Q: The target is a DUF3892 domain-containing protein from Bacillota: MDPNKAIIQSVHYGDGGISAVQFQDGRVVDIANAIAMTEAGLIEDVNTGKNREGQKTLRSYPDGDPSNNLSNLPRF

The starting nanobody, numbered sequentially, is: QWQLVESGGGLVQAGGSLRLSCTASGFNFDDAHMAWYRQTAGNEREWVAFIFASGEPWYAKSVKGRFTISRDNAKNTVYLQMNSLKPEDTAVYYCATFYDDEDIGDYKKYWGQGTPVTVSS

In silico complex, binder last:
Amino acid sequence: MDPNKAIIQSVHYGDGGISAVQFQDGRVVDIANAIAMTEAGLIEDVNTGKNREGQKTLRSYPDGDPSNNLSNLPRF
Amino acid sequence: QWQLVESGGGLVQAGGSLRLSCTASGFNFDDAHMAWYRQTAGNEREWVAFIFASGEPWYAKSVKGRFTISRDNAKNTVYLQMNSLKPEDTAVYYCATFYDDEDIGDYKKYWGQGTPVTVSS
Repeated sequence: MDPNKAIIQSVHYGDGGISAVQFQDGRVVDIANAIAMTEAGLIEDVNTGKNREGQKTLRSYPDGDPSNNLSNLPRF
Repeated sequence: QWQLVESGGGLVQAGGSLRLSCTASGFNFDDAHMAWYRQTAGNEREWVAFIFASGEPWYAKSVKGRFTISRDNAKNTVYLQMNSLKPEDTAVYYCATFYDDEDIGDYKKYWGQGTPVTVSS
């Protein structure tokens, strides 16, 4: 765990999947900004990928630990 | 042509302050996310601060409360105000930009040349 990285606490789902994330400090960013933060290396335990429609998405980092899967986080 | 030019580095005593500037050209600065990273010899660059195009800032825990990132879109410039400096803040500081390149589906990351900061004890 990198103490300088943000940690996602909960996720919001829209029509096409995750539409926003909330961090442990309470701040919320939309999915486009969360992807930008992930590409910059700012968020713990996530990576970027693409859905079947070619759109960028957040994905859980492939470490095999289900406790940090985005699908298992509380929803808001 | 994309260009990032950092300035404002130097030698300062612990507890002091410095303000770094990074002036950008060759792209639409208003739509770009900007960041500061730093690097010490033998180590990878580490993230320090990030500012969205909208102006919302994010900080590494090691600098939160001491450093402030800001942007002036009229001047195509991002700033890093560094207060309460410590010897462990000694590094070369790099400005970076992140731009979504839809053709390859990845963000482009562009770096400046760096500005050295030395904090003496």

A: All structures and binding outcomes here are computed predictions, not measurements.

Q: The nanobody's Phe52 touches target Val29, Asn33 and Met37, while its Glu102 has no steady contact. Is p.Phe52Leu + p.Glu102Asp a gain, a loss or neutral for binding?

A: A predicted gain, making this the working design. Leu52 touches only Asn33, Asp102 stays free, and binder Trp58 picks up target Leu42. Repacking may help, but neither mutation is isolated.

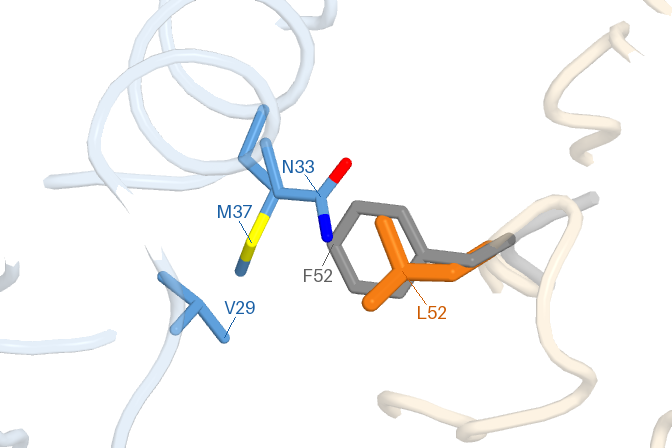
The p.Phe52Leu site, with the old side chain gray, the new one orange, and target Val29, Asn33 and Met37 blue. Only one of the repeated predictions is pictured each time, with dashes for its possible hydrogen bonds; only those that persist from model to model count as bonds in the text.

Q: Binder Leu52, Phe98 and Tyr107 touch target Asn33, Ala40 and Ala36 respectively, and Glu56 salt-bridges target Arg27. Would p.Leu52Asn + p.Glu56Tyr + p.Phe98Lys + p.Tyr107Arg be worth keeping?

A: No, predicted binding declines sharply, with no reliable pose. Losing the bridge and putting charges against helical alanines may both hurt.

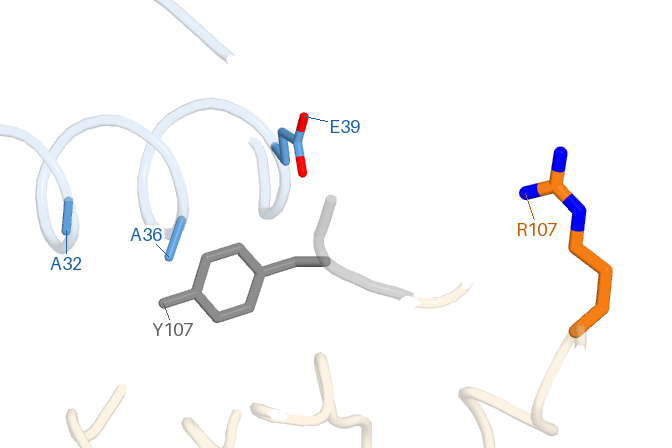
The p.Tyr107Arg mutation laid onto the earlier pose, with target Ala32, Ala36 and Glu39.

Q: Binder Trp58 lies against target Phe23, Arg27, Met37 and Leu42; binder Lys108 has no steady partner. What's the verdict on p.Trp58Phe + p.Lys108Leu?

A: Unfavorable: weaker predicted binding. Phe58 retains only Arg27 and Met37, so the smaller ring may cover this largely hydrophobic patch less well in this variant.

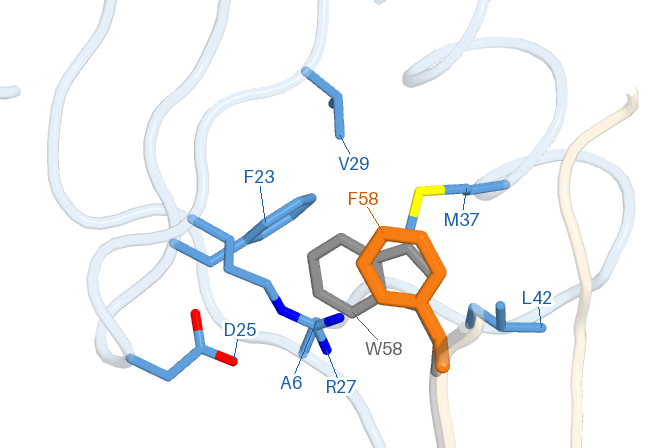
The p.Trp58Phe site, with target Phe23, Arg27, Met37 and Leu42.

Q: Binder Leu52 meets target Asn33, and Gly105 grazes target Ile35 and Lys56; binder Asn28 and Asp102 lack steady contacts. Could p.Asn28Thr + p.Leu52Phe + p.Asp102Glu + p.Gly105Asn cost some grip?

A: No, the modelled grip stays about the same, and the working design stands. Phe52 regains target Met37, Asn105 hydrogen-bonds to target Lys50 and Gly54, and binder Lys109 salt-bridges target Glu39. Losses elsewhere, including binder Glu56's bridge, may offset this.

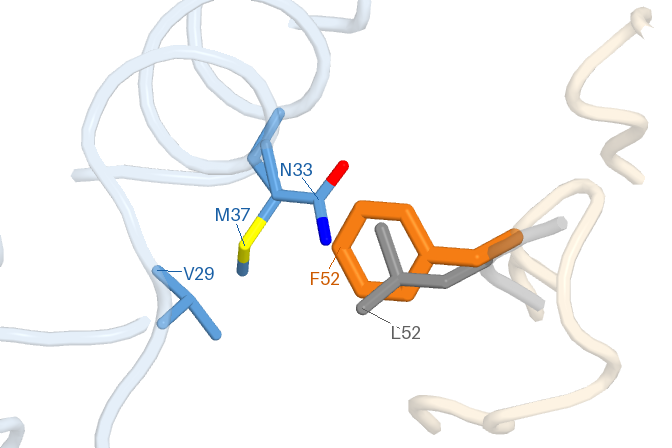
The p.Leu52Phe site, with target Val29, Asn33 and Met37.

Q: Binder Trp58 still covers its patch, and Tyr99 has no steady contact. Weaker or stronger with p.Trp58Phe + p.Tyr99Leu?

A: Weaker, as modelled. Phe58 keeps target Phe23, Arg27 and Met37 but misses Leu42, and binder Asp106 loses its salt bridge to target Lys56. Either loss could matter.

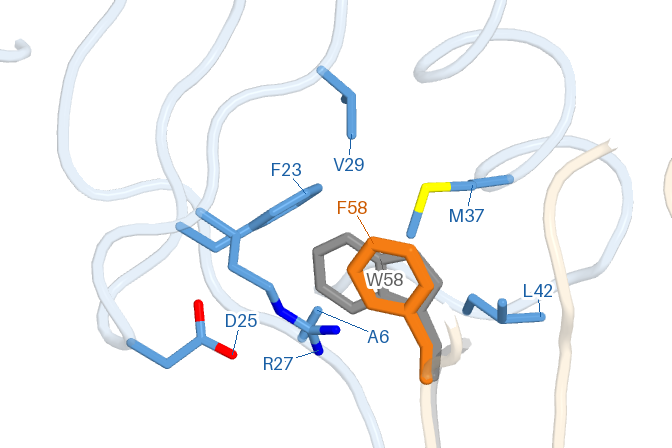
The p.Trp58Phe mutation beside target Phe23, Arg27, Met37 and Leu42.

Q: Binder Leu52 and Tyr107 rest on target Asn33 and Ala36 respectively. True or false: p.Leu52Lys + p.Tyr107His strengthens binding.

A: False; predicted binding gets far weaker, and no convincing pose emerges. More polar side chains may suit this helix face poorly.

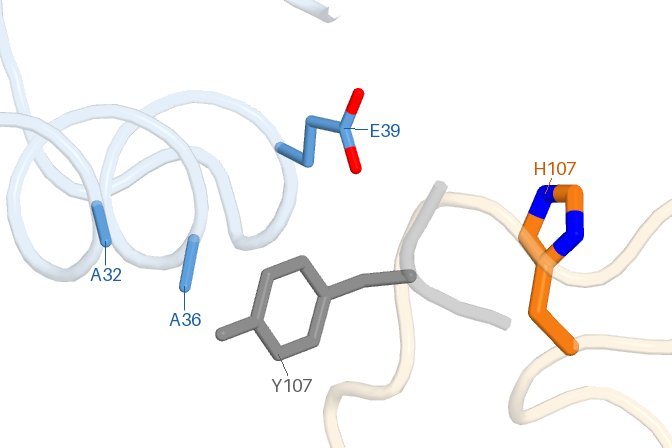
The p.Tyr107His mutation laid onto the earlier pose, with target Ala32, Ala36 and Glu39.

Q: Neither Asn28 nor Asp100 of the working design steadily touches the target. Gain, loss or neutral for p.Asn28Thr + p.Asp100Tyr?

A: A predicted gain, and both mutations join the working design. Thr28 stays free and Tyr100 merely brushes target Lys56, so the contacts leave this largely unexplained.

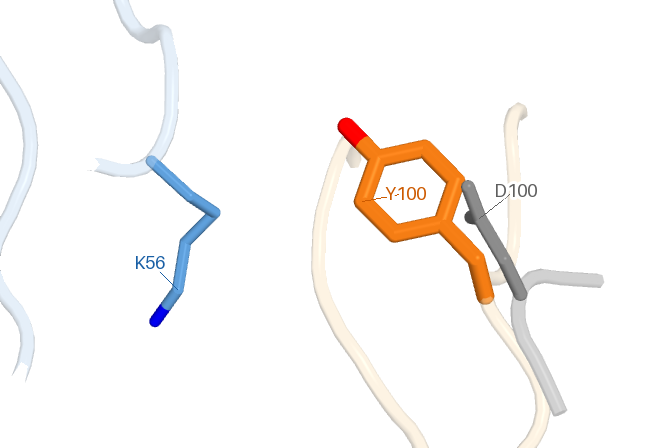
The p.Asp100Tyr site, with target Lys56.

Q: Binder Glu56 bridges to target Arg27, and Trp58 covers target Phe23, Arg27, Val29, Met37 and Leu42. Is p.Glu56Gln + p.Trp58Phe worth adopting?

A: No, predicted binding declines. Neutral Gln56 only skims Arg27 and Val29, while Phe58 gives up Val29 and Leu42. Lost charge pairing and reduced packing are both plausible causes.

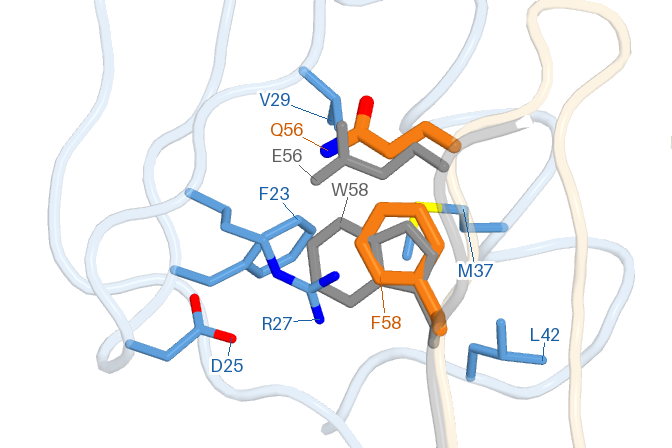
The p.Glu56Gln + p.Trp58Phe sites, with target Phe23, Arg27, Val29, Met37 and Leu42.

Q: Binder Phe50 sits against target Met37, Ala40 and Leu42, and binder Pro57's backbone hydrogen-bonds to target Arg27. What's the verdict on p.Phe50Trp + p.Pro57Glu?

A: Unfavorable: much weaker predicted binding. Trp50 adds target Ala36, Glu57 keeps the backbone bond, and binder His33 hydrogen-bonds to target Asn33, but binder Glu56 loses its bridge. Extra bulk or the loss of proline's rigidity may unsettle CDR2.

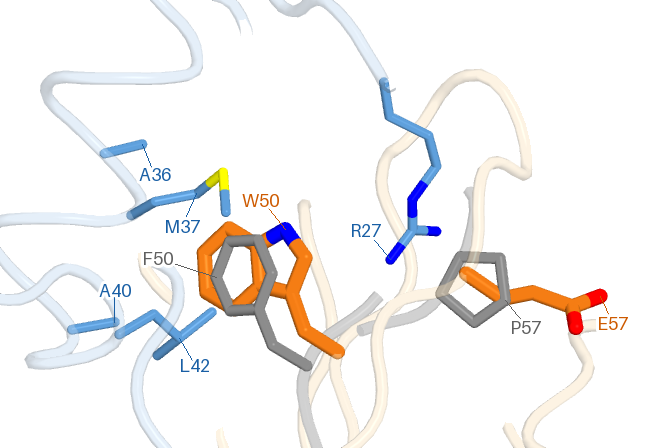
The p.Phe50Trp + p.Pro57Glu sites, with target Arg27, Ala36, Met37, Ala40 and Leu42.

Q: Binder Pro57 has that backbone bond, and Phe98 touches target Ala40. Could p.Pro57Glu + p.Phe98Tyr cost some grip?

A: Yes, the modelled grip loosens. Both contacts survive, but binder Asp106 and Tyr107 lose their packing against target Lys56 and Glu39 respectively, perhaps because CDR3 shifts.

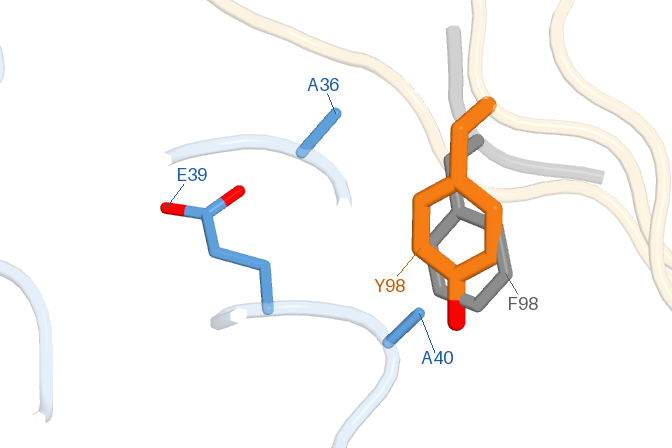
The p.Phe98Tyr site, with target Ala36, Glu39 and Ala40.

Q: Binder Trp58 spans its patch, while Asp30, Tyr99 and Lys108 lack steady contacts. Weaker or stronger with p.Asp30Ser + p.Trp58Phe + p.Tyr99Leu + p.Lys108Leu?

A: Stronger in the prediction, so all four enter the working design. Phe58 touches target Arg27, Val29 and Met37, the other three stay free, and binder Lys109 gains packing and a salt bridge with target Glu39. That may compensate for the smaller ring, which earlier accompanied losses, but no single mutation can take credit.

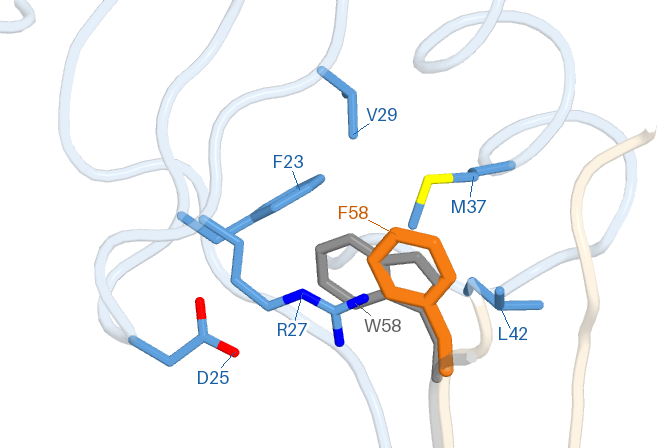
The p.Trp58Phe site, with target Phe23, Arg27, Val29, Met37 and Leu42.

Q: Binder Phe58 now holds those contacts, and His33 touches target Ala36. True or false: p.His33Met + p.Phe58Pro strengthens binding.

A: False; computed binding falls steeply, leaving no dependable pose. Proline removes the aromatic surface and may distort the backbone, though Met33 could contribute.

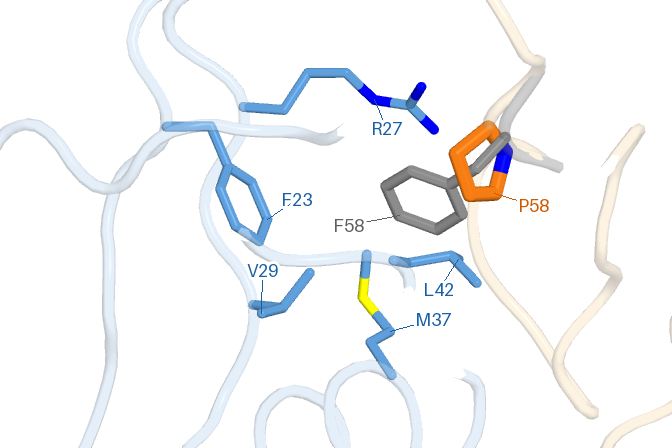
The p.Phe58Pro mutation laid onto the earlier pose, with target Arg27, Val29 and Met37.

Q: Binder Phe50 covers target Met37, Ala40 and Leu42; binder Phe58 covers target Arg27, Val29 and Met37. Gain, loss or neutral for p.Phe50Leu + p.Phe58Leu?

A: A large predicted loss, without a trustworthy pose. Leucine is still hydrophobic, so ring size or shape probably matters at one or both positions.

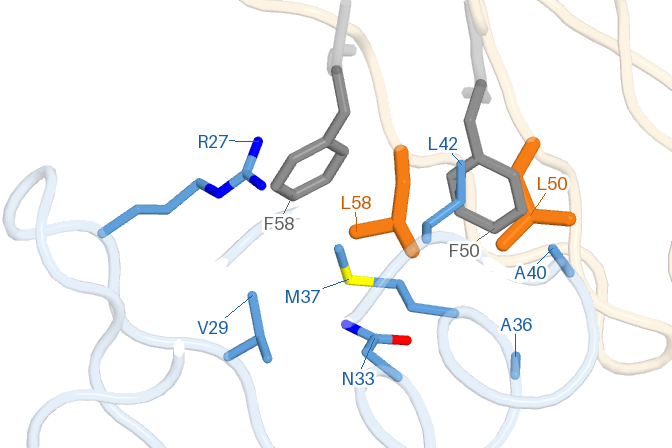
The p.Phe50Leu + p.Phe58Leu sites, with target Arg27, Val29, Met37, Ala40 and Leu42.

Q: Binder Tyr100 grazes target Lys56, and Lys109 salt-bridges target Glu39. Would p.Tyr100Trp + p.Lys109Arg be worth keeping?

A: No, predicted binding declines greatly. Trp100 lies against Lys56, but Arg109 trades the bridge for a hydrogen bond to Glu39's backbone. Binder Tyr107 changes partners and Gly105 loses its backbone bond to target Lys50, suggesting a less favorable seating of CDR3.

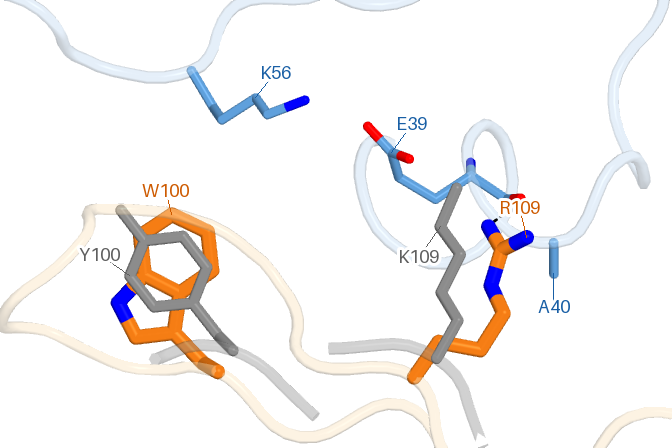
The p.Tyr100Trp + p.Lys109Arg sites, with target Glu39, Ala40 and Lys56.

Q: Binder Phe50 touches target Met37, Ala40 and Leu42; binder Phe98 touches target Glu39 and Ala40. What's the verdict on p.Phe50Asn + p.Phe98Met?

A: Unfavorable: far weaker predicted binding, with the pose uncertain. Removing both rings around Ala40 probably strips away important nonpolar packing.

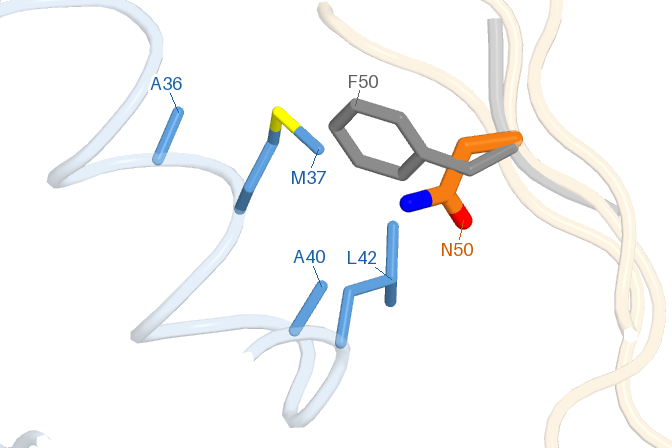
The p.Phe50Asn mutation laid onto the earlier pose, with target Ala36, Met37, Ala40 and Leu42.

Q: Binder Glu56 pairs with target Arg27, binder Phe58 and Phe98 pack as before, and Tyr100 skims target Lys56. Could p.Glu56Tyr + p.Phe58Tyr + p.Phe98Tyr + p.Tyr100Gln cost some grip?

A: Yes, the modelled grip loosens drastically, and no clear pose remains. Losing the acid and burying new hydroxyls are possible reasons.

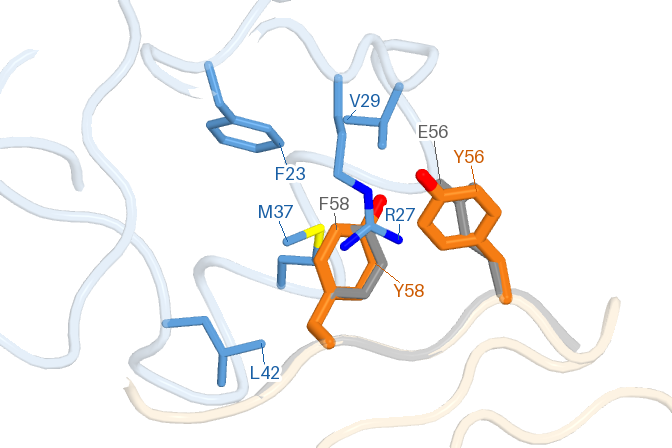
The p.Glu56Tyr + p.Phe58Tyr mutations laid onto the earlier pose, with target Arg27, Val29 and Met37.

Q: Binder Phe58 meets target Arg27, Val29 and Met37; binder Phe98 meets target Glu39 and Ala40. Weaker or stronger with p.Phe58Trp + p.Phe98Trp?

A: Much weaker, by prediction. Trp58 exchanges Val29 for target Phe23 and Leu42, and Trp98 keeps only Ala40. Binder His33 leaves target Ala36, and binder Ile104 and Gly105 lose their backbone bonds to target Lys50, possibly through crowding by Trp98.

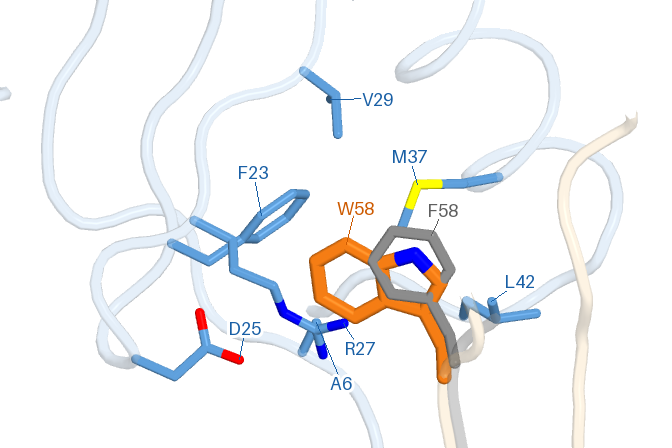
The p.Phe58Trp site, with target Phe23, Arg27, Val29, Met37 and Leu42.

Q: Binder Phe98 has those same partners, and Leu99 has no steady one. True or false: p.Phe98Trp + p.Leu99Tyr strengthens binding.

A: False; predicted binding gets far weaker. Trp98 keeps both contacts and Tyr99 stays free, but binder His33 and Ile104 again lose theirs. The repetition suggests that tryptophan at 98 displaces its neighbors, though it never appears alone.

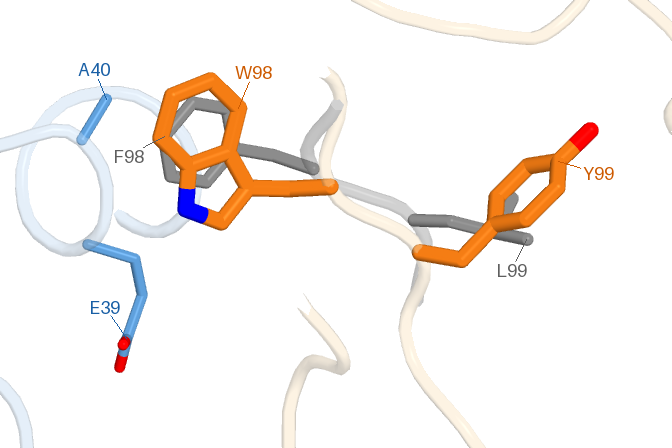
The p.Phe98Trp + p.Leu99Tyr sites, with target Glu39 and Ala40.

Q: Binder Glu56 and Pro57 hold target Arg27 by a salt bridge and a backbone bond. Gain, loss or neutral for p.Glu56Gln + p.Pro57Thr?

A: A predicted loss. Thr57 preserves the backbone bond, but Gln56 only brushes target Arg27, Val28 and Val29. The missing charge is a likely cause, perhaps along with added flexibility.

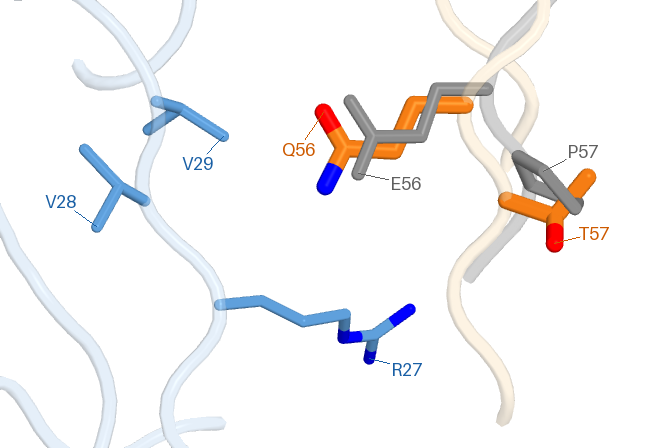
The p.Glu56Gln + p.Pro57Thr sites, with target Arg27, Val28 and Val29.

Q: Which design comes out best overall?

A: The working design carrying p.Asn28Thr + p.Asp30Ser + p.Phe52Leu + p.Trp58Phe + p.Tyr99Leu + p.Asp100Tyr + p.Glu102Asp + p.Lys108Leu. It has a confidently modelled interface and is predicted to bind far better than the start.

Its sequence is: QWQLVESGGGLVQAGGSLRLSCTASGFTFSDAHMAWYRQTAGNEREWVAFILASGEPFYAKSVKGRFTISRDNAKNTVYLQMNSLKPEDTAVYYCATFLYDDDIGDYLKYWGQGTPVTVSS

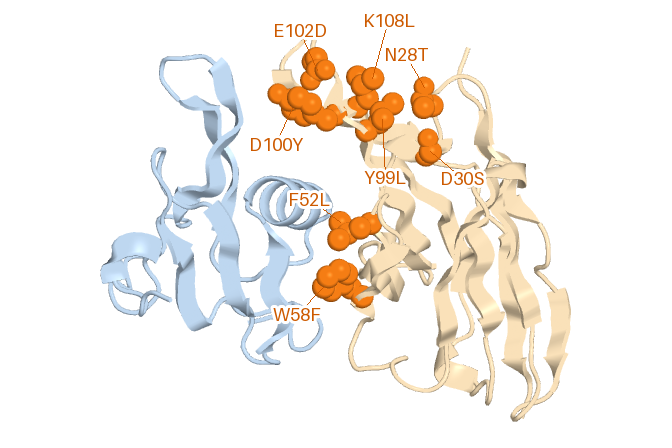
The whole final complex, with the target pale blue, the binder pale orange, and side chains that differ from the start as orange spheres.

Q: What does this target want from a binder?

A: The predictions favor moderately sized aromatic rings over its helix and neighboring strands: binder Phe50 on target Met37, Ala40 and Leu42, binder Phe98 on target Glu39 and Ala40, and binder Phe58 on target Arg27, Val29 and Met37. Tryptophan also serves at 58, depending on the surrounding sequence. Binder His33 and Tyr107 cover target Ala36, and Leu52 covers target Asn33.

Around that core they favor complementary charges, with binder Glu56, Asp106 and Lys109 pairing with target Arg27, Lys56 and Glu39 respectively. Backbone bonds tie binder Pro57 to target Arg27, and binder Ile104 and Gly105 to target Lys50, while the unchanged framework holds target Asn4, Ala40 and Leu42.

They disfavor variants that neutralize binder position 56, enlarge or remove the rings at 50 and 98, lose the ring at 58, or make 52 and 107 more polar. Because the mutations always come in groups, each of these preferences is an inference.